Sequence changes in a minibinder against a bacterial LmbE-like protein

The target is a bacterial LmbE-like protein: MLPLALPSGPLRLLCLGAHCDDIEIGCGGTVLRLLEANPGAEVTWVVFTGSTTRRDEAAAAAEIFLARAGERRMEFNSYRESFLPQAWGAVKEDFERIKRLARPTLVLTHCRHDDHQDHRLLAELSWNTFRDHLILEYEIPKYEGDLGNPNLFVPLDRDHAEAKITNLMRCFASQRARAWFDPETFRGLMRLRGVGCNAPSGMAEAFTVRKMVV

The starting minibinder, which is the first parent sequence, is: SEEIKKIIKEIEDEIFLVRVALSMLRRQIENDGEVPSGKYTVIYSSNDDDDDDNNIKEETFEIDDDQAEKDLRELRRELIRLRALLEELKEML

Predicted starting complex, target first:
Amino acid sequence: MLPLALPSGPLRLLCLGAHCDDIEIGCGGTVLRLLEANPGAEVTWVVFTGSTTRRDEAAAAAEIFLARAGERRMEFNSYRESFLPQAWGAVKEDFERIKRLARPTLVLTHCRHDDHQDHRLLAELSWNTFRDHLILEYEIPKYEGDLGNPNLFVPLDRDHAEAKITNLMRCFASQRARAWFDPETFRGLMRLRGVGCNAPSGMAEAFTVRKMVV
Amino acid sequence: SEEIKKIIKEIEDEIFLVRVALSMLRRQIENDGEVPSGKYTVIYSSNDDDDDDNNIKEETFEIDDDQAEKDLRELRRELIRLRALLEELKEML
């Protein structure tokens, strides 16, 4: 399959997650690949909810995933989980501030068809805020079964795929009791998406792109 | 009082920022520079419903190989002081 190249110039990556672990689950391998390929990249990593324990875990994970970034901006907000839509105005103001600070060339955010209301709000605000930007909408595996049909694939080498899994399990100890929070869940999704793009390693992460200009 | 509760929250936010900095320094020292030297900006936002504006705290940390062990000791002392103050304030509620 013929790959598309990112626009020339420095990478300014914006990663948005509603909850602690969302970014790592959805696009952690892509972040690792992008930072290895783009020395000096700027990253802004924003998580909108989380208890004190969850935020400690998210901060530790972000430090690991962003280790190869040139510049790192890590933002942790304290919005109430499941109630982001109730805080729409404040979250929108945060999006406008983040746009000015990060000036992203690439945005990684939730999928608009995600069944979780917090994820959909971030997808909506990402679409409405970043108009001159490439937006990739990542997927989260969950009980509701809303993965859909992504149209953009990022092949991962095996090292990035395994680093994603290892660091998810290591950093988010509070989530290990959940049956779906398991190495096989994460490996399984990456393996299925690898089939979807004939990935050389057999592993990929997948995204929805609503609009792209070449 | 509501004033004491506000101070408690500010100290809790500062404790979080100090713990992030400690985590970075420990990994640099103990894991052969796993966290590279350089500037790190951490932003913490408090979303208090009774404010018109969100309370945003931003800290920029400089991770420097030559100062890492000194900075680690200083932050550990600061963490101990903040936790002691937090405990004292919570007893006043």

All structures and binding outcomes described here are computed predictions, and none has been measured.

Q: What does F16->L, in the binder's first helix, do?

A: The mutant is predicted to bind worse. F16 rests against target R55, A59 and F76, whereas with leucine the binder cannot be placed reliably. The smaller side chain probably fails to cover the same surface.

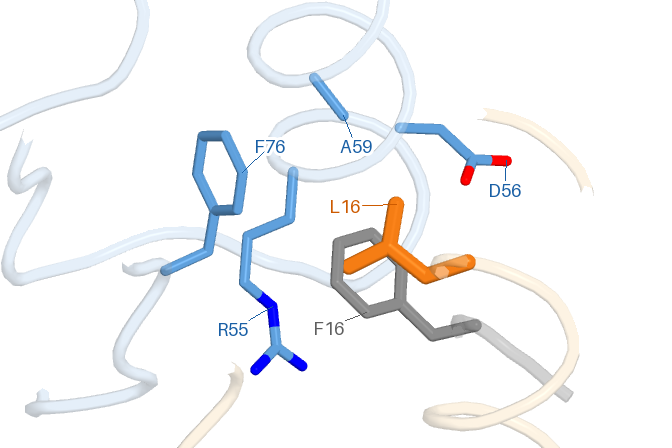
F16->L, with the old side chain in gray, the new one in orange and target R55, D56, A59 and F76 in blue. Dashes in these pictures mark polar contacts in a single prediction; the discussion ignores those that don't recur across predictions.

Q: How does I43->F, in the binder's first strand, fare?

A: It ranks lower. I43 pairs its backbone with target M74 and F76 and lays its side chain against E75. The mutant has no dependable binding mode, perhaps because the ring crowds the paired strands.

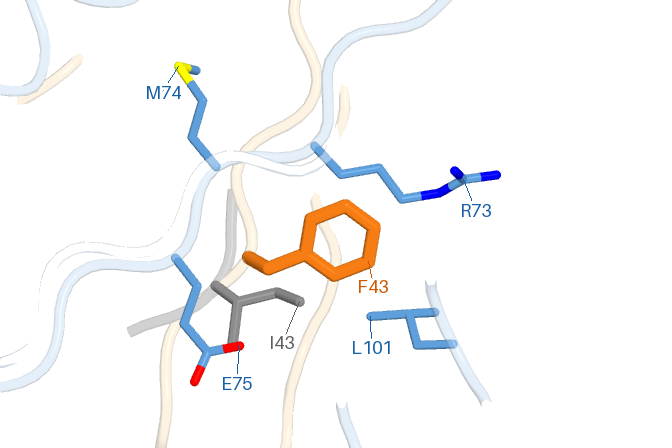
I43->F beside target R73, M74, E75 and L101.

Q: And I43->L at the same position?

A: This is computed to be unfavorable, and the pairing with target M74 and F76 becomes uncertain. Leucine is as large as isoleucine but branches farther from the backbone, so shape may be the problem.

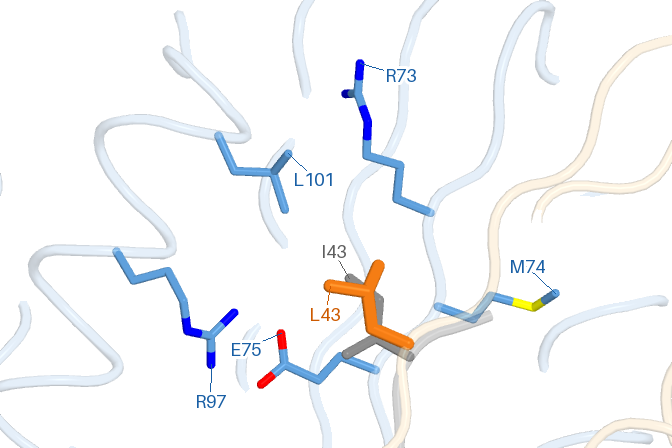
I43->L with target R73, M74, E75, R97 and L101.

Q: What follows from R19->P in the binder's first helix?

A: Predicted affinity is lower. R19 forms a salt bridge with target D56, and no convincing complex emerges with proline, which removes the charge and may also distort the helix.

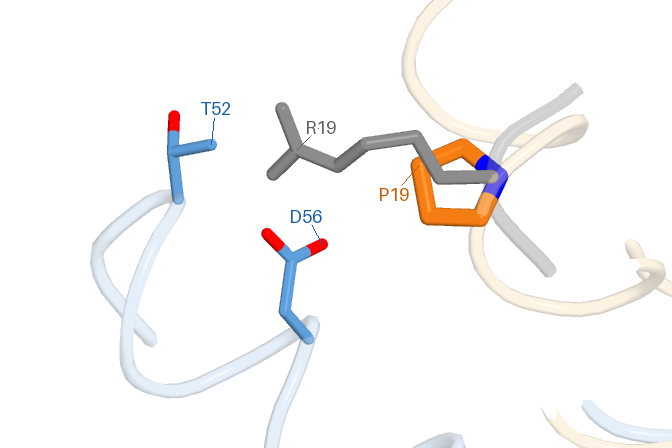
R19->P near target T52 and D56.

Q: What is the effect of N47->S in the binder's first strand?

A: The replacement is predicted to be deleterious. N47 hydrogen-bonds to target S78 and Y79 and leans against Y79. With serine the binder's position is uncertain, possibly because the side chain is too short to cover that tyrosine.

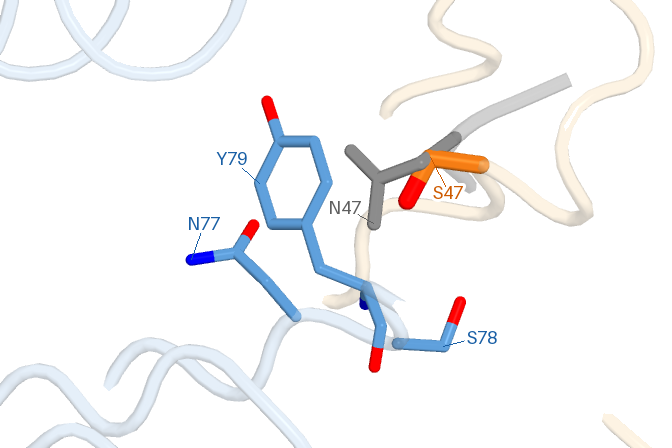
N47->S alongside target N77, S78 and Y79.

Q: How does K39->I, earlier in that strand, compare?

A: It ranks lower than the parent sequence. K39 only grazes target R72, yet the mutant has no reliable placement. So slight a contact does not explain the result.

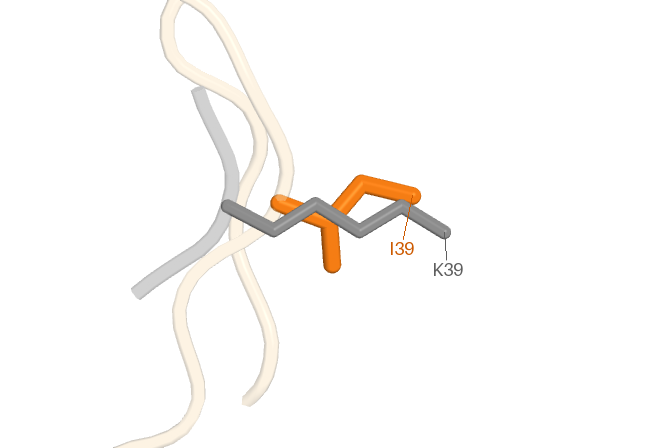
K39->I, with no target residue near enough to be drawn.

Q: What happens with F16->Y in the binder's first helix?

A: The mutant is predicted to bind worse, with no clear binding mode. Tyrosine keeps the ring but adds a hydroxyl, which may lack room or a partner where F16 meets target R55, A59 and F76.

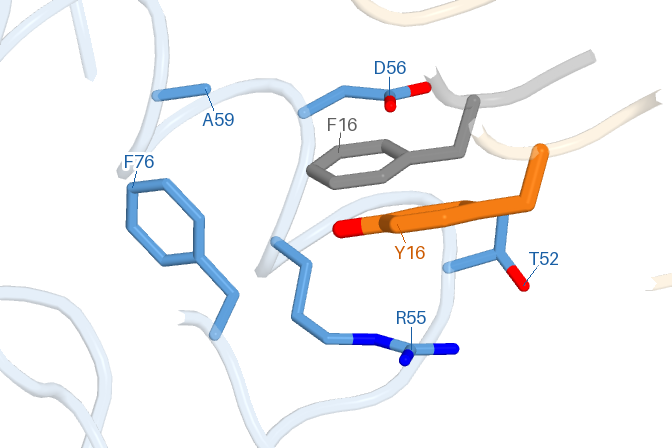
F16->Y among target T52, R55, D56, A59 and F76.

Q: What about P36->W, in the loop before the binder's first strand?

A: It is computed to be unfavorable. P36 sits against target A67, while the mutant gives no trustworthy complex. Added bulk or the loss of proline's rigidity could be responsible.

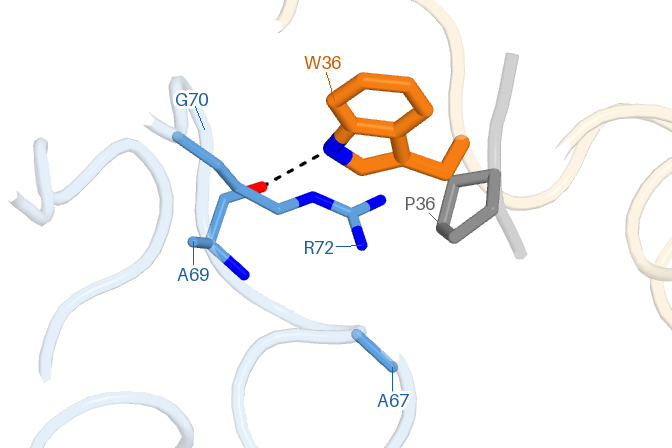
P36->W near target A67, A69, G70 and R72.

Q: Where does M24->Q, in the binder's first helix, rank?

A: It ranks lower. M24 lies against target E63, and with glutamine the arrangement of the chains is unresolved. A polar amide may suit the glutamate's hydrocarbon stem less well than methionine does.

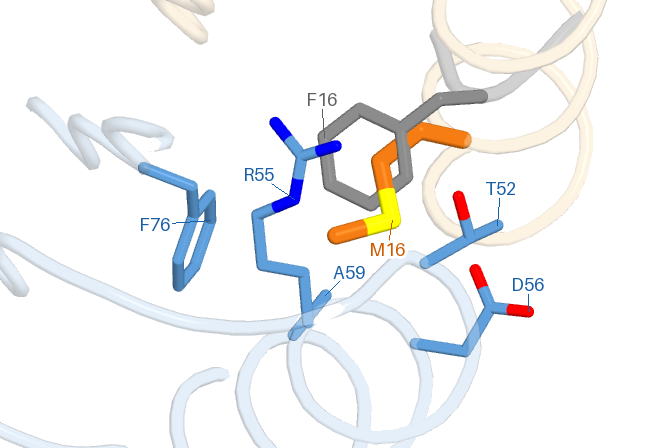
M24->Q with target E63 and M74.

Q: What does F16->M do in the same helix?

A: Predicted affinity is lower, and the binder finds no settled position. Methionine is hydrophobic but flexible, and probably cannot reproduce the flat face that F16 presents to target R55, A59 and F76.

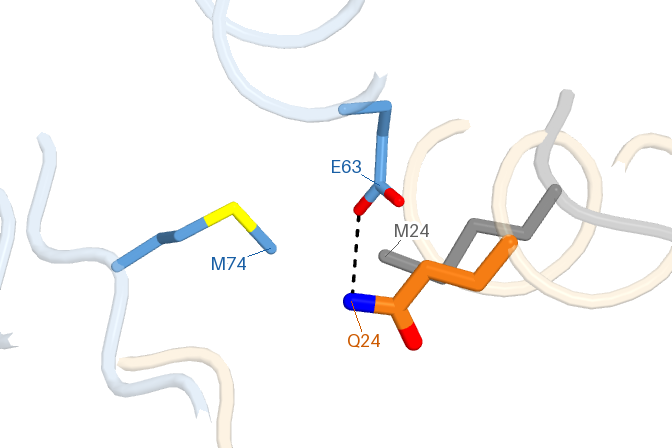
F16->M beside target T52, R55, D56, A59 and F76.

Q: And F16->I?

A: It is predicted to be deleterious, so the starting design remains the parent sequence. The fit against target R55, A59 and F76 again becomes uncertain. Together with leucine, tyrosine and methionine, this suggests that the site favors phenylalanine's particular shape and nonpolar ring.

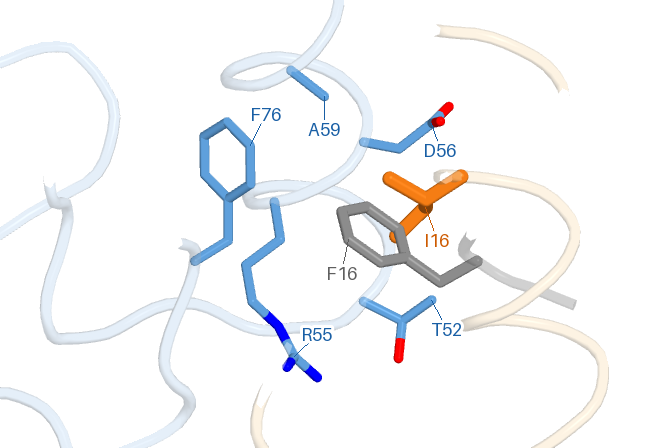
F16->I with target T52, R55, D56, A59 and F76.

Q: How does N47->Y, in the binder's first strand, fare?

A: The mutant is predicted to bind far better and becomes the parent sequence. Y47 gives up asparagine's side-chain hydrogen bonds but keeps the backbone bond to target S78 and the contact with Y79, and now reaches A87 and A90 on a target helix. Covering this nonpolar patch is the likely gain, consistent with the lower rank of the short serine.

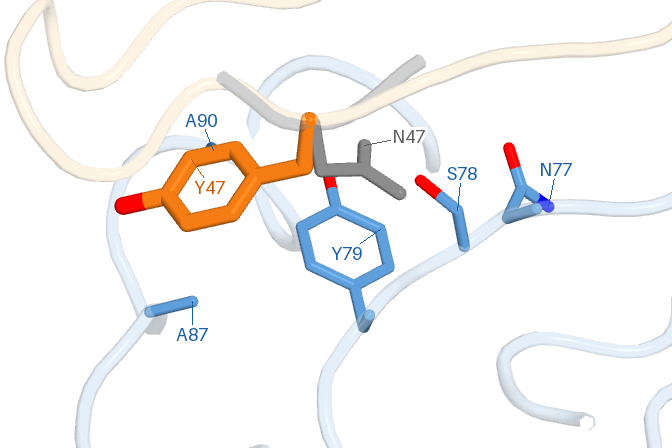
N47->Y among target N77, S78, Y79, A87 and A90.

Q: What is the effect of S23->I in the binder's first helix?

A: It is computed to be unfavorable. Serine's hydrogen bond to target E63 gives way to nonpolar contact with A60 and E63. Binder D13 gains a salt bridge to target R55, among other new contacts, but binder P36 leaves target A67. Hydrophobic bulk beside the charged E63 may cost more than these gains return.

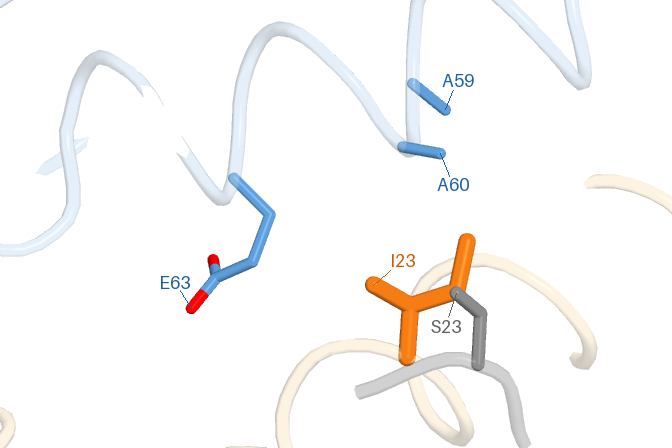
S23->I near target A59, A60 and E63.

Q: What happens with Y40->L in the binder's first strand?

A: Predicted affinity is higher, and the replacement joins N47->Y in the parent sequence. Y40 contacts target R72, while L40 touches both R72 and M74. Binder P36 shifts from target A67 to R68 and makes a backbone hydrogen bond to R72. Binder M24 also meets R72, though binder V42 loses target F76. The more compact hydrophobic side chain may let this region settle more snugly.

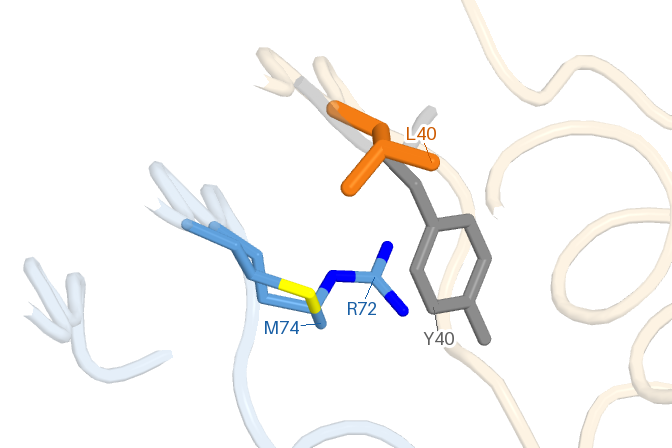
Y40->L beside target R72 and M74.

Q: What does K39->P do at the neighboring binder position?

A: It is predicted to be neutral and is not kept. Proline preserves the backbone pairing with target R72 but loses lysine's contact with target E71. Binder G38 and N54 gain contacts while binder S23 and M24 lose some, and these shifts may cancel.

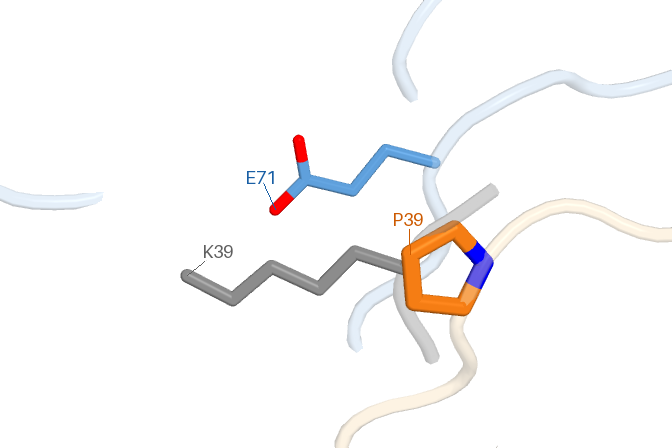
K39->P next to target E71.

Q: How does I43->A, farther along that strand, compare?

A: It ranks about the same, and the parent sequence keeps I43. Alanine loses the contact with target R73 but still touches E75 and pairs with M74 and F76. The backbone seems to matter most here. Phenylalanine and leucine, tried in an earlier parent sequence, may disturb it through awkward bulk.

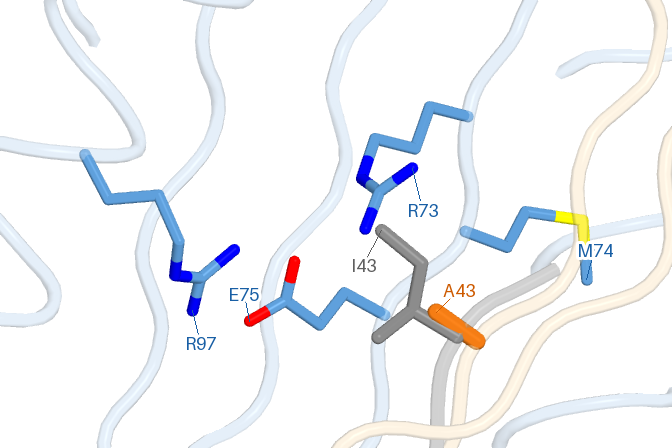
I43->A with target R73, M74, E75 and R97.

Q: What follows from L40->K in the same strand?

A: The mutant is predicted to bind far worse. L40 nestles against target R72 and M74, whereas lysine leaves no credible complex. A positive charge probably fits poorly beside an arginine and a nonpolar methionine, where the uncharged tyrosine and leucine are both accommodated.

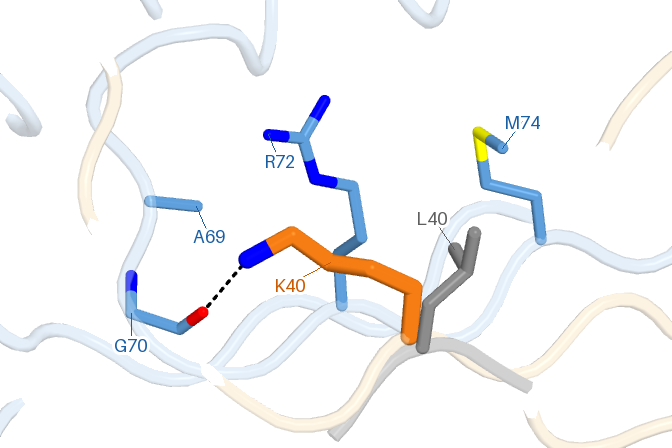
L40->K near target A69, G70, R72 and M74.

Q: What about S23->G in the binder's first helix?

A: The replacement is predicted to be beneficial and is carried forward. Glycine gives up the hydrogen bond to target E63 and scarcely reaches that residue, while a close approach of like charges, binder R27 and target R170, disappears. Since isoleucine ranks lower here, extra room may matter more than the hydrogen bond.

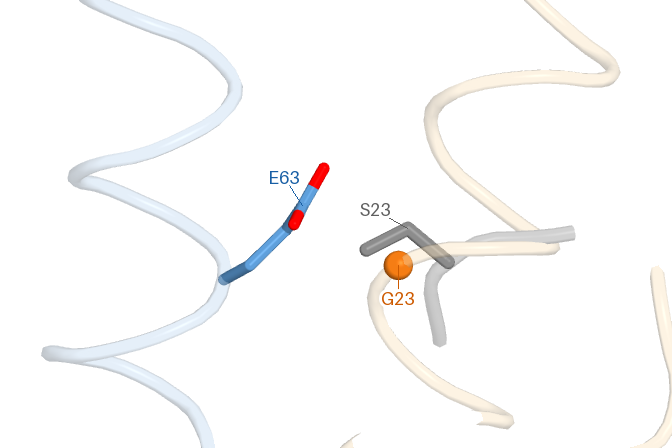
S23->G beside target E63.

The best design overall carries S23->G/Y40->L/N47->Y, ranks far higher than the start and has a confidently predicted interface: SEEIKKIIKEIEDEIFLVRVALGMLRRQIENDGEVPSGKLTVIYSSYDDDDDDNNIKEETFEIDDDQAEKDLRELRRELIRLRALLEELKEML

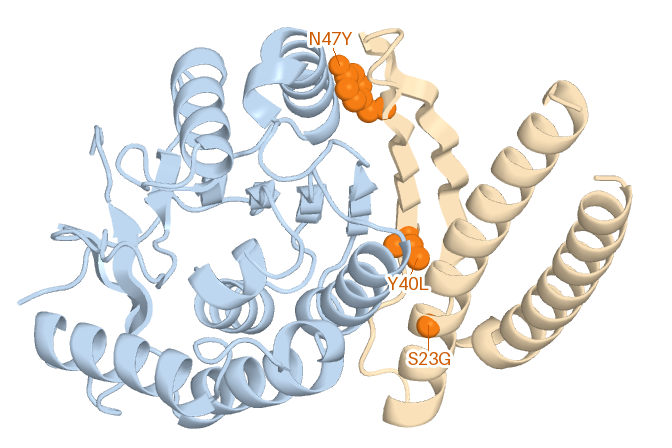
The final complex, with the target in pale blue, the binder in pale orange and S23->G/Y40->L/N47->Y marked by orange spheres.

Against this target, the predictions favor a binder strand whose backbone, at positions 39, 41, 43 and 45, pairs with target R72, M74, F76 and S78. Along it they favor a compact hydrophobic leucine at binder position 40, against target R72 and M74, and a tyrosine at 47 that spans target Y79, A87 and A90. Binder position 43 accepts isoleucine or alanine, and 39 accepts lysine or proline.

On the binder's helix, they favor phenylalanine at 16 against target R55, A59 and F76, arginine at 19 opposite target D56, and glycine at 23 with methionine at 24 near target E63. In the loop, proline is preferred to tryptophan at binder position 36.

The binder choices they disfavor are aliphatic side chains or tyrosine at 16, proline at 19, isoleucine at 23 or 39, a polar glutamine at 24, leucine or phenylalanine at 43, a short serine at 47 and, most strongly, a positively charged lysine at 40.